# Substitutions in a nanobody against SarZ

The target is SarZ, a helix-turn-helix transcriptional regulator from Pseudomonadota. The site is a mostly helical surface where residues near the N-terminus meet residues from later in the chain.

Target: MGELFSRRIAPYGVTLPMYRVMAVLMEFPGKSLGELCSMTTVELSTLSRLIGTMENKGLVSRRRQENNARTVEIYLTDEGQTMLAELMPIAKHYEDVATGGMSAAQIKALKKTLSEIFVRLDAIEEEMSEPQQD

Starting nanobody: QVKLEESGGGLVQAGGSLRLSCAASGRTDDILAMGWFRQTPGKERELVAAIVPSISLTHYADSVKGRFTISRDNAKSTVYLQMNSLKPEDTAVYYCAADVRGSLGYYWGPGTQVTVSS

Folding the sequences together gives this model.
Amino acid sequence: MGELFSRRIAPYGVTLPMYRVMAVLMEFPGKSLGELCSMTTVELSTLSRLIGTMENKGLVSRRRQENNARTVEIYLTDEGQTMLAELMPIAKHYEDVATGGMSAAQIKALKKTLSEIFVRLDAIEEEMSEPQQD
Amino acid sequence: QVKLEESGGGLVQAGGSLRLSCAASGRTDDILAMGWFRQTPGKERELVAAIVPSISLTHYADSVKGRFTISRDNAKSTVYLQMNSLKPEDTAVYYCAADVRGSLGYYWGPGTQVTVSS
């Protein structure tokens, strides 16, 4: 599901991690990098680079906190909010198609099975993703 | 509801240039993004470049960055791909695509062949 969605929205220059950050900022505007790290579980250095990329694309902006100039808060721009509003129905559709035509019991059973499969695939992906020295 | 018509493909020597055009008709006011994909035999279509008019954003695949430029005319119904410094690896069928508000998938043009000889 995540890879299919990522491919579908790629023309917007938005990755799945960027989409998730935008969704968090829509609900909780004005978060610091530290707060975003906690909320998204993305490593700080990765998140910092992601925010920089999003800022260059005009999707987010940075502001210094009024009562603490050392703290930088992240906001969606108007353009970022507009883009997220266009992408959210696509995400909803992908979720609905994946679960469409299934009863609540079938969905519950599928979620359990997928959770088990996902754990096994994450272990394989971690194995494959371990860096080889360049 | 959206029709895409491509032009500008052909045969060119390595180091040369081509300019692809894609004219859109129909529900053009509902187009959220337009772009170019390319496909070689046996591979899936890959994104080459895209433009998101509402935020004036352009996006490029790493393999073409600095060589290809996507642009849109003032009428906002036609998108161009200027392809410079072409390499044999750029040989593919190039497809114009549009993402329309409310649609589940992209609208596609019929594709145009670009062949870069060594």

All structures are modelled, and every effect comes from comparing predicted interfaces, not from measurement. Numbering is sequential along each chain, not an antibody scheme. Substitutions are always in the nanobody, and each round is compared with the parent sequence, the best design so far.

## Round 1

Leu57→Phe in CDR2 comes with Val100→Ala and Tyr106→Phe in CDR3. Leu57 rests on SarZ Tyr12, and Val100 has no steady contact. Tyr106 lies against SarZ Arg8 and Pro11 and hydrogen-bonds to the backbone of Arg7 and Arg8.

The combination is predicted to be deleterious. The variant cannot be placed reliably, though losing the tyrosine hydroxyl may matter.

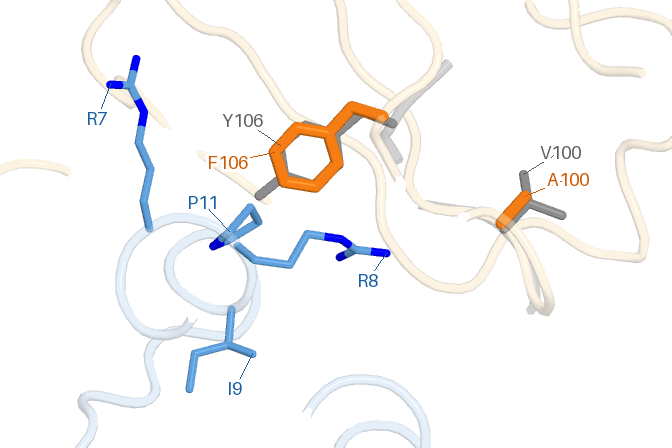
Tyr106→Phe and Val100→Ala near SarZ Arg7, Arg8 and Pro11, with old side chains gray, new ones orange and target residues blue. In every panel, a dashed line is a polar contact in that particular model; some don't hold up in repeat predictions, and the text doesn't count them.

## Round 2

Arg101→Ile, Leu104→Glu and Tyr106→Phe all sit in CDR3. Arg101 forms a salt bridge with SarZ Glu86, and Leu104 touches SarZ His93.

Predicted binding is reduced, and the pose is uncertain. The set removes a positive charge, a hydrophobic side chain and a hydroxyl, whose effects cannot be separated.

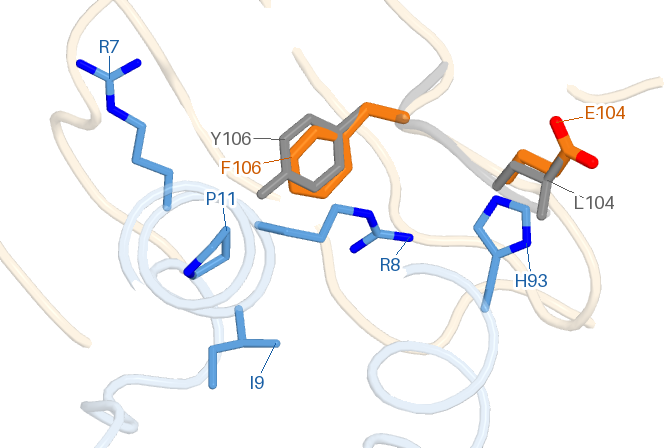
Tyr106→Phe and Leu104→Glu overlaid on the parent pose, near SarZ Arg8, Pro11 and His93.

## Round 3

Next come Arg101→Trp, Gly105→Lys and Tyr106→Asp. Gly105 only grazes SarZ Arg8, beside the more extensive contact of Tyr106.

This is a poorer predicted binder, with no dependable pose. Aspartate probably cannot replace a ring against SarZ Pro11, but the other substitutions could also be responsible.

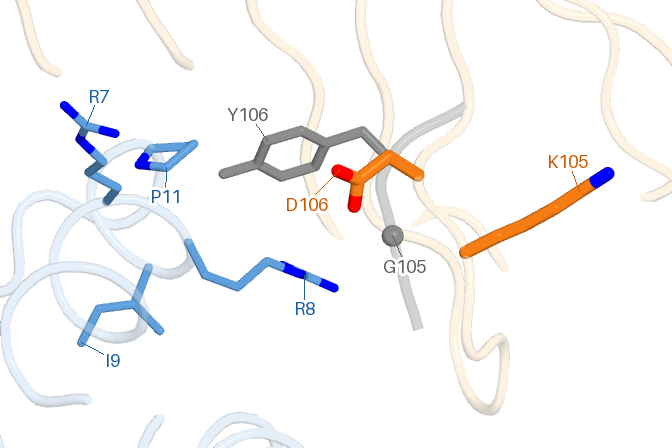
Tyr106→Asp and Gly105→Lys overlaid on the parent pose, near SarZ Arg8 and Pro11.

## Round 4

Asp99→Asn changes a CDR3 residue that forms a salt bridge with SarZ Arg8 and a hydrogen bond with Tyr12.

It is predicted to destabilize the complex, and the binding mode becomes uncertain. Asparagine has nearly the same shape but no charge, which suggests that the salt bridge matters.

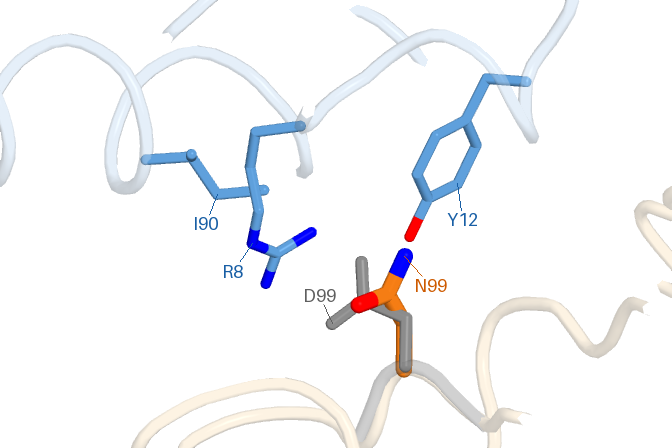
Asp99→Asn overlaid on the parent pose, near SarZ Arg8, Tyr12 and Ile90.

## Round 5

Ala50→Lys and Leu57→Glu in CDR2 accompany Tyr106→Glu. Ala50 and Tyr106 touch SarZ Pro11, while Leu57 touches Tyr12.

Together they are predicted to weaken binding. No clear pose emerges, but placing charges against these rings plausibly carries a desolvation cost.

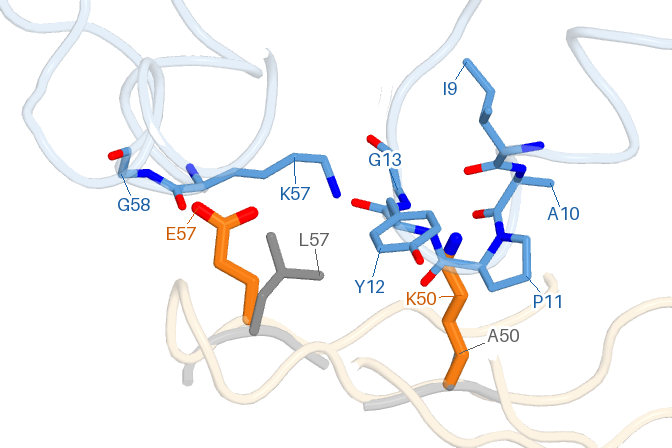
Leu57→Glu and Ala50→Lys overlaid on the parent pose, near SarZ Pro11, Tyr12 and Lys57.

## Round 6

Val52→Gly, Leu57→Tyr and His59→Ser remodel CDR2. Val52 and Leu57 lie against SarZ Tyr12, and His59 against Gly13.

Predicted binding is reduced, without a trustworthy placement. Shrinking positions 52 and 59 may leave too little surface to fit the target.

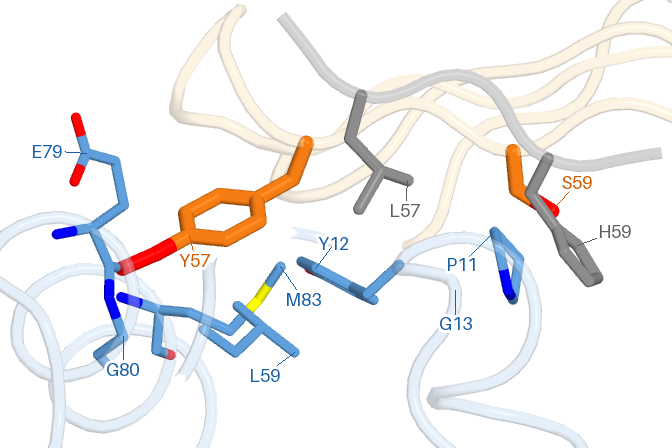
Leu57→Tyr and His59→Ser near SarZ Tyr12, Gly13, Leu59 and Met83.

## Round 7

Ile55→Glu in CDR2 joins Ser103→Pro and Leu104→Phe. Ile55 contacts SarZ Glu79 and Met83, Ser103 brushes Arg8, and Leu104 meets His93.

The set is predicted to be deleterious, so the starting design remains the parent sequence. The pose is unresolved, although repulsion between the new glutamate and SarZ Glu79 is one possibility.

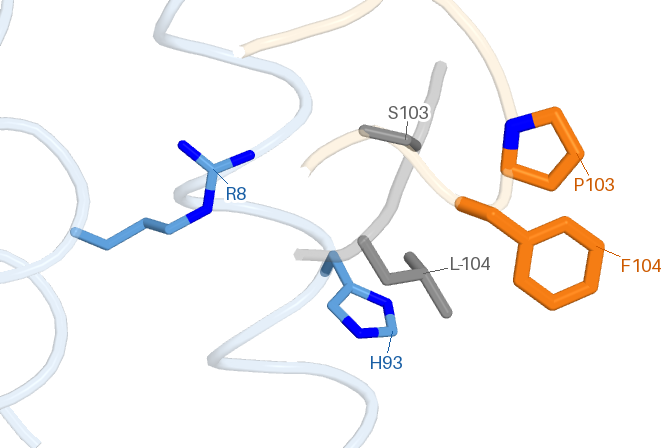
Leu104→Phe and Ser103→Pro overlaid on the parent pose, near SarZ Arg8 and His93.

## Round 8

Ala33→Leu in CDR1 is combined with Leu57→Phe and Leu104→Pro. Ala33 and Leu57 both touch SarZ Tyr12, and Leu104 touches His93.

The variant is a far better predicted binder and becomes the parent sequence. Leu33 covers both SarZ Pro11 and Tyr12, Phe57 reaches SarZ Lys57, Leu59 and Met83, and Pro104 just skims Arg8. Nanobody Phe37 and His59 gain contact with Pro11, while Ala50 loses it. Fuller hydrophobic packing is the likely reason, though this round cannot divide the credit.

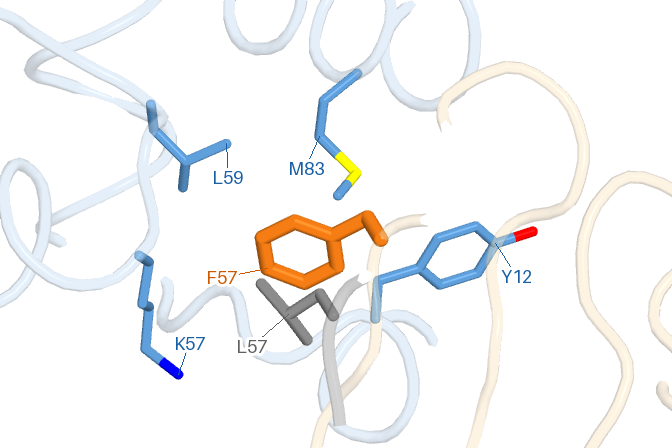
Leu57→Phe near SarZ Tyr12, Lys57, Leu59 and Met83.

## Round 9

Pro53→Leu alters a CDR2 residue with no steady target contact.

It is predicted to be beneficial and is carried forward. Leu53 makes no steady contact either, but nanobody Ala50 regains SarZ Pro11 and Val52 reaches Met83, while His59 leaves Tyr12. Removing proline's backbone constraint may let the loop settle differently.

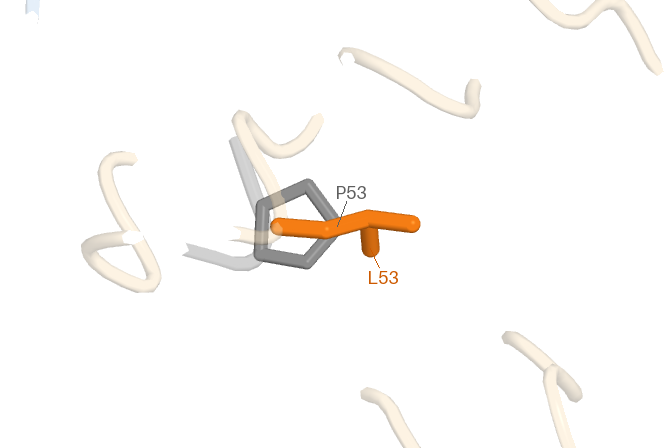
Pro53→Leu, with no target residue close enough to be drawn.

## Round 10

The substitutions are Leu33→Val, His59→Asp and Tyr106→Lys. All three original residues touch SarZ Pro11, and Tyr106 also hydrogen-bonds to Arg8.

Predicted binding is sharply reduced, and no reliable pose remains. The set probably strips packing from Pro11, and it may bring lysine close to the positive Arg8.

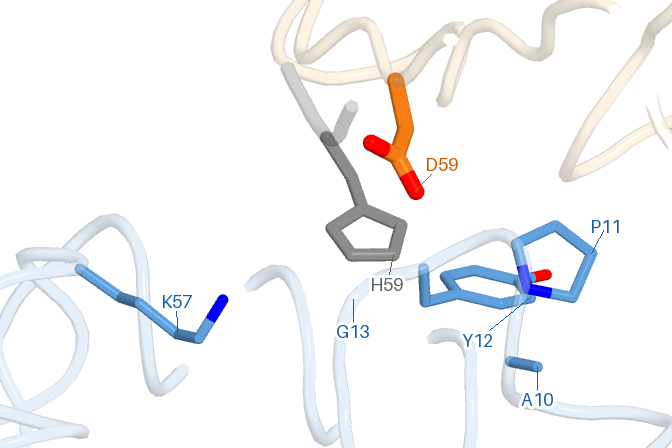
His59→Asp near SarZ Pro11, Tyr12, Gly13 and Lys57.

## Round 11

Val52→Ile adds one carbon to a side chain touching SarZ Tyr12 and Met83.

This is predicted to be neutral and is not kept. Isoleucine holds the same partners, and nanobody Phe57 picks up SarZ Gly58 and Glu79. There seems to be room for the extra carbon but little reward.

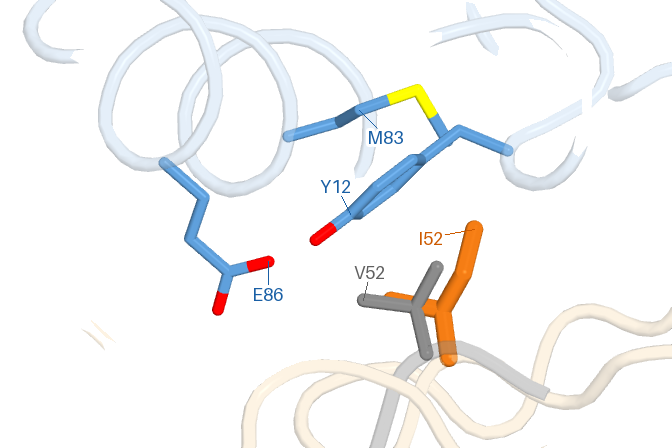
Val52→Ile near SarZ Tyr12, Met83 and Glu86.

## Round 12

Leu33→Ala restores the starting residue where leucine spans SarZ Pro11 and Tyr12.

The reversion is predicted to weaken binding. Alanine touches only Tyr12, and nanobody His59 also loses Pro11. This isolates position 33 and suggests that leucine's bulk contributed to the gain in round 8.

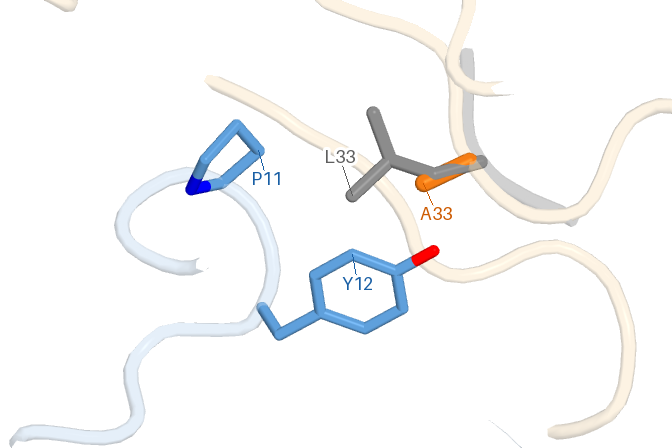
Leu33→Ala near SarZ Pro11 and Tyr12.

## Round 13

Ser54→Glu, Ile55→Lys and Pro104→Asp are made together. In the parent sequence, Ser54 hydrogen-bonds to SarZ Glu86, and Ile55 lies across Glu79, Thr82 and Met83. The Pro104 backbone hydrogen-bonds to SarZ Arg8.

They are predicted to destabilize the complex greatly. Glu54 sits near the like-charged SarZ Glu86, Lys55 retains only Thr82, and Asp104 bonds to His93 instead. Repulsion and lost packing on Met83 probably both contribute.

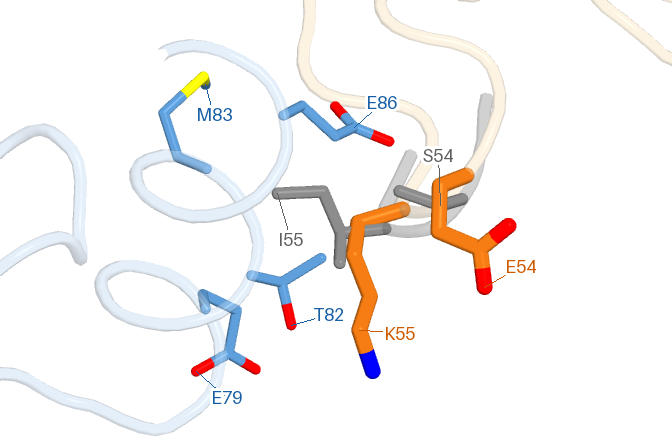
Ile55→Lys and Ser54→Glu near SarZ Glu79, Thr82, Met83 and Glu86.

## Round 14

Pro104→Met changes only the residue whose backbone bonds to SarZ Arg8.

Predicted binding is essentially unchanged, and the parent sequence stands. Methionine trades that bond for packing on SarZ His93, so the two arrangements appear comparable.

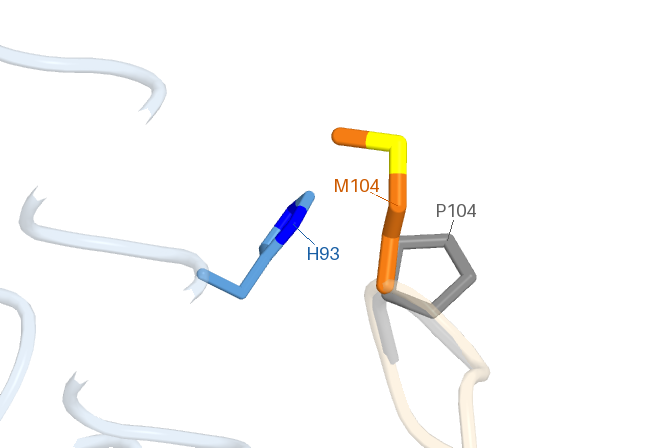
Pro104→Met near SarZ His93.

## Round 15

Leu33→Thr puts a smaller, polar residue at the contact with SarZ Pro11 and Tyr12.

The result is a poorer predicted binder. Threonine touches both and adds a hydrogen bond to Tyr12. As with alanine, however, nanobody His59 loses Pro11 and Tyr106 loses a bond to SarZ Arg8. Nonpolar bulk seems worth more here than the added bond.

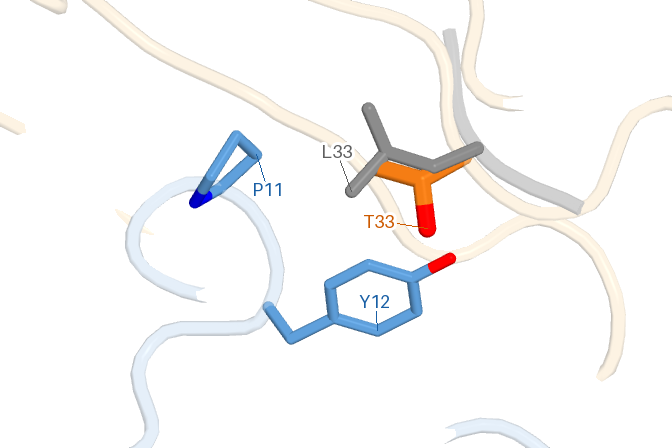
Leu33→Thr near SarZ Pro11 and Tyr12.

## Round 16

Val52→Ala trims the side chain that contacts SarZ Tyr12 and Met83.

It is predicted to be strongly deleterious. Alanine keeps Tyr12 but no longer reaches Met83, probably leaving a gap in the interface.

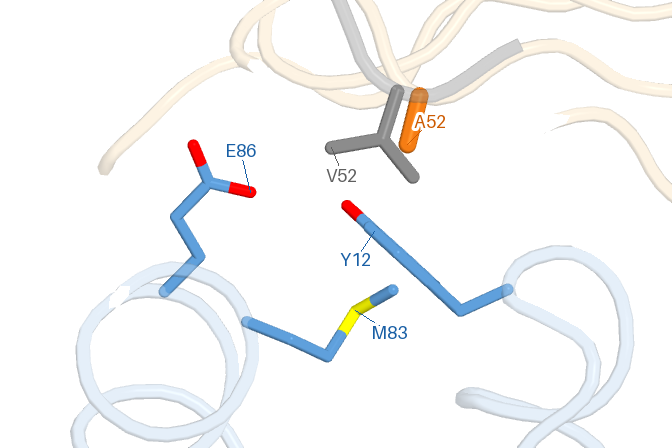
Val52→Ala near SarZ Tyr12, Met83 and Glu86.

## Round 17

Val52→Tyr places an aromatic ring at the same contact with SarZ Tyr12 and Met83.

This is predicted to weaken binding greatly. Tyrosine keeps both partners and hydrogen-bonds to SarZ Glu86, which also pairs with nanobody Arg101 again. However, Ser54 loses its bond to Glu86, Ile55 loses SarZ Thr82, and Tyr106 loses a bond to Arg8. The ring is probably too large and displaces its neighbours.

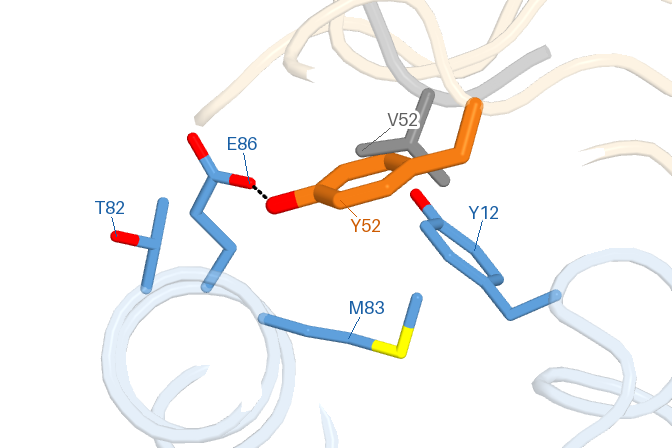
Val52→Tyr near SarZ Tyr12, Thr82, Met83 and Glu86.

## What the predictions favor

The best design comes from round 9 and carries Ala33→Leu, Pro53→Leu, Leu57→Phe and Leu104→Pro. It is a far better predicted binder than the start, with a confidently modelled interface.

Final nanobody: QVKLEESGGGLVQAGGSLRLSCAASGRTDDILLMGWFRQTPGKERELVAAIVLSISFTHYADSVKGRFTISRDNAKSTVYLQMNSLKPEDTAVYYCAADVRGSPGYYWGPGTQVTVSS

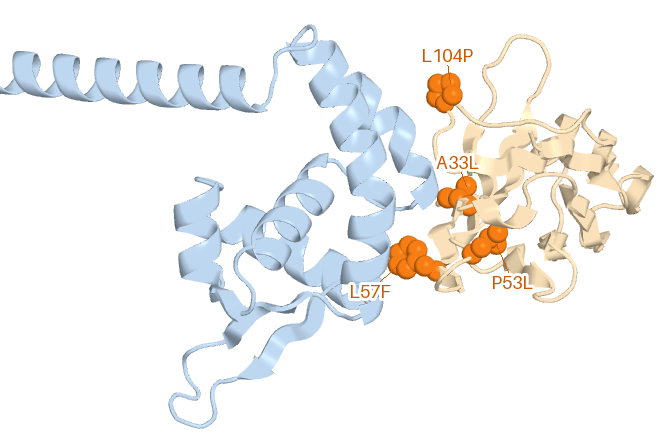
The final complex, with SarZ pale blue, the nanobody pale orange and side chains that differ from the start as orange spheres.

The predictions favor close nonpolar packing around SarZ Pro11, Tyr12 and Met83. On the nanobody, that means leucine rather than a smaller residue at 33, and valine or isoleucine at 52. Ile55 and Phe57 extend the packing over Met83, although neither is tested alone. Leucine is preferred to proline at 53, apparently indirectly, while 104 accepts proline or methionine.

Around SarZ Arg8, the predictions favor a negative charge at nanobody position 99. Tyr106 adds packing and hydrogen bonds there, and Ser54 offers an uncharged partner for SarZ Glu86, though both are only ever changed in combinations.

Avoid neutralizing Asp99, and avoid making position 52 much smaller or larger. Combinations that put charges on the hydrophobic patch or an acid beside SarZ Glu86 are also predicted to weaken binding.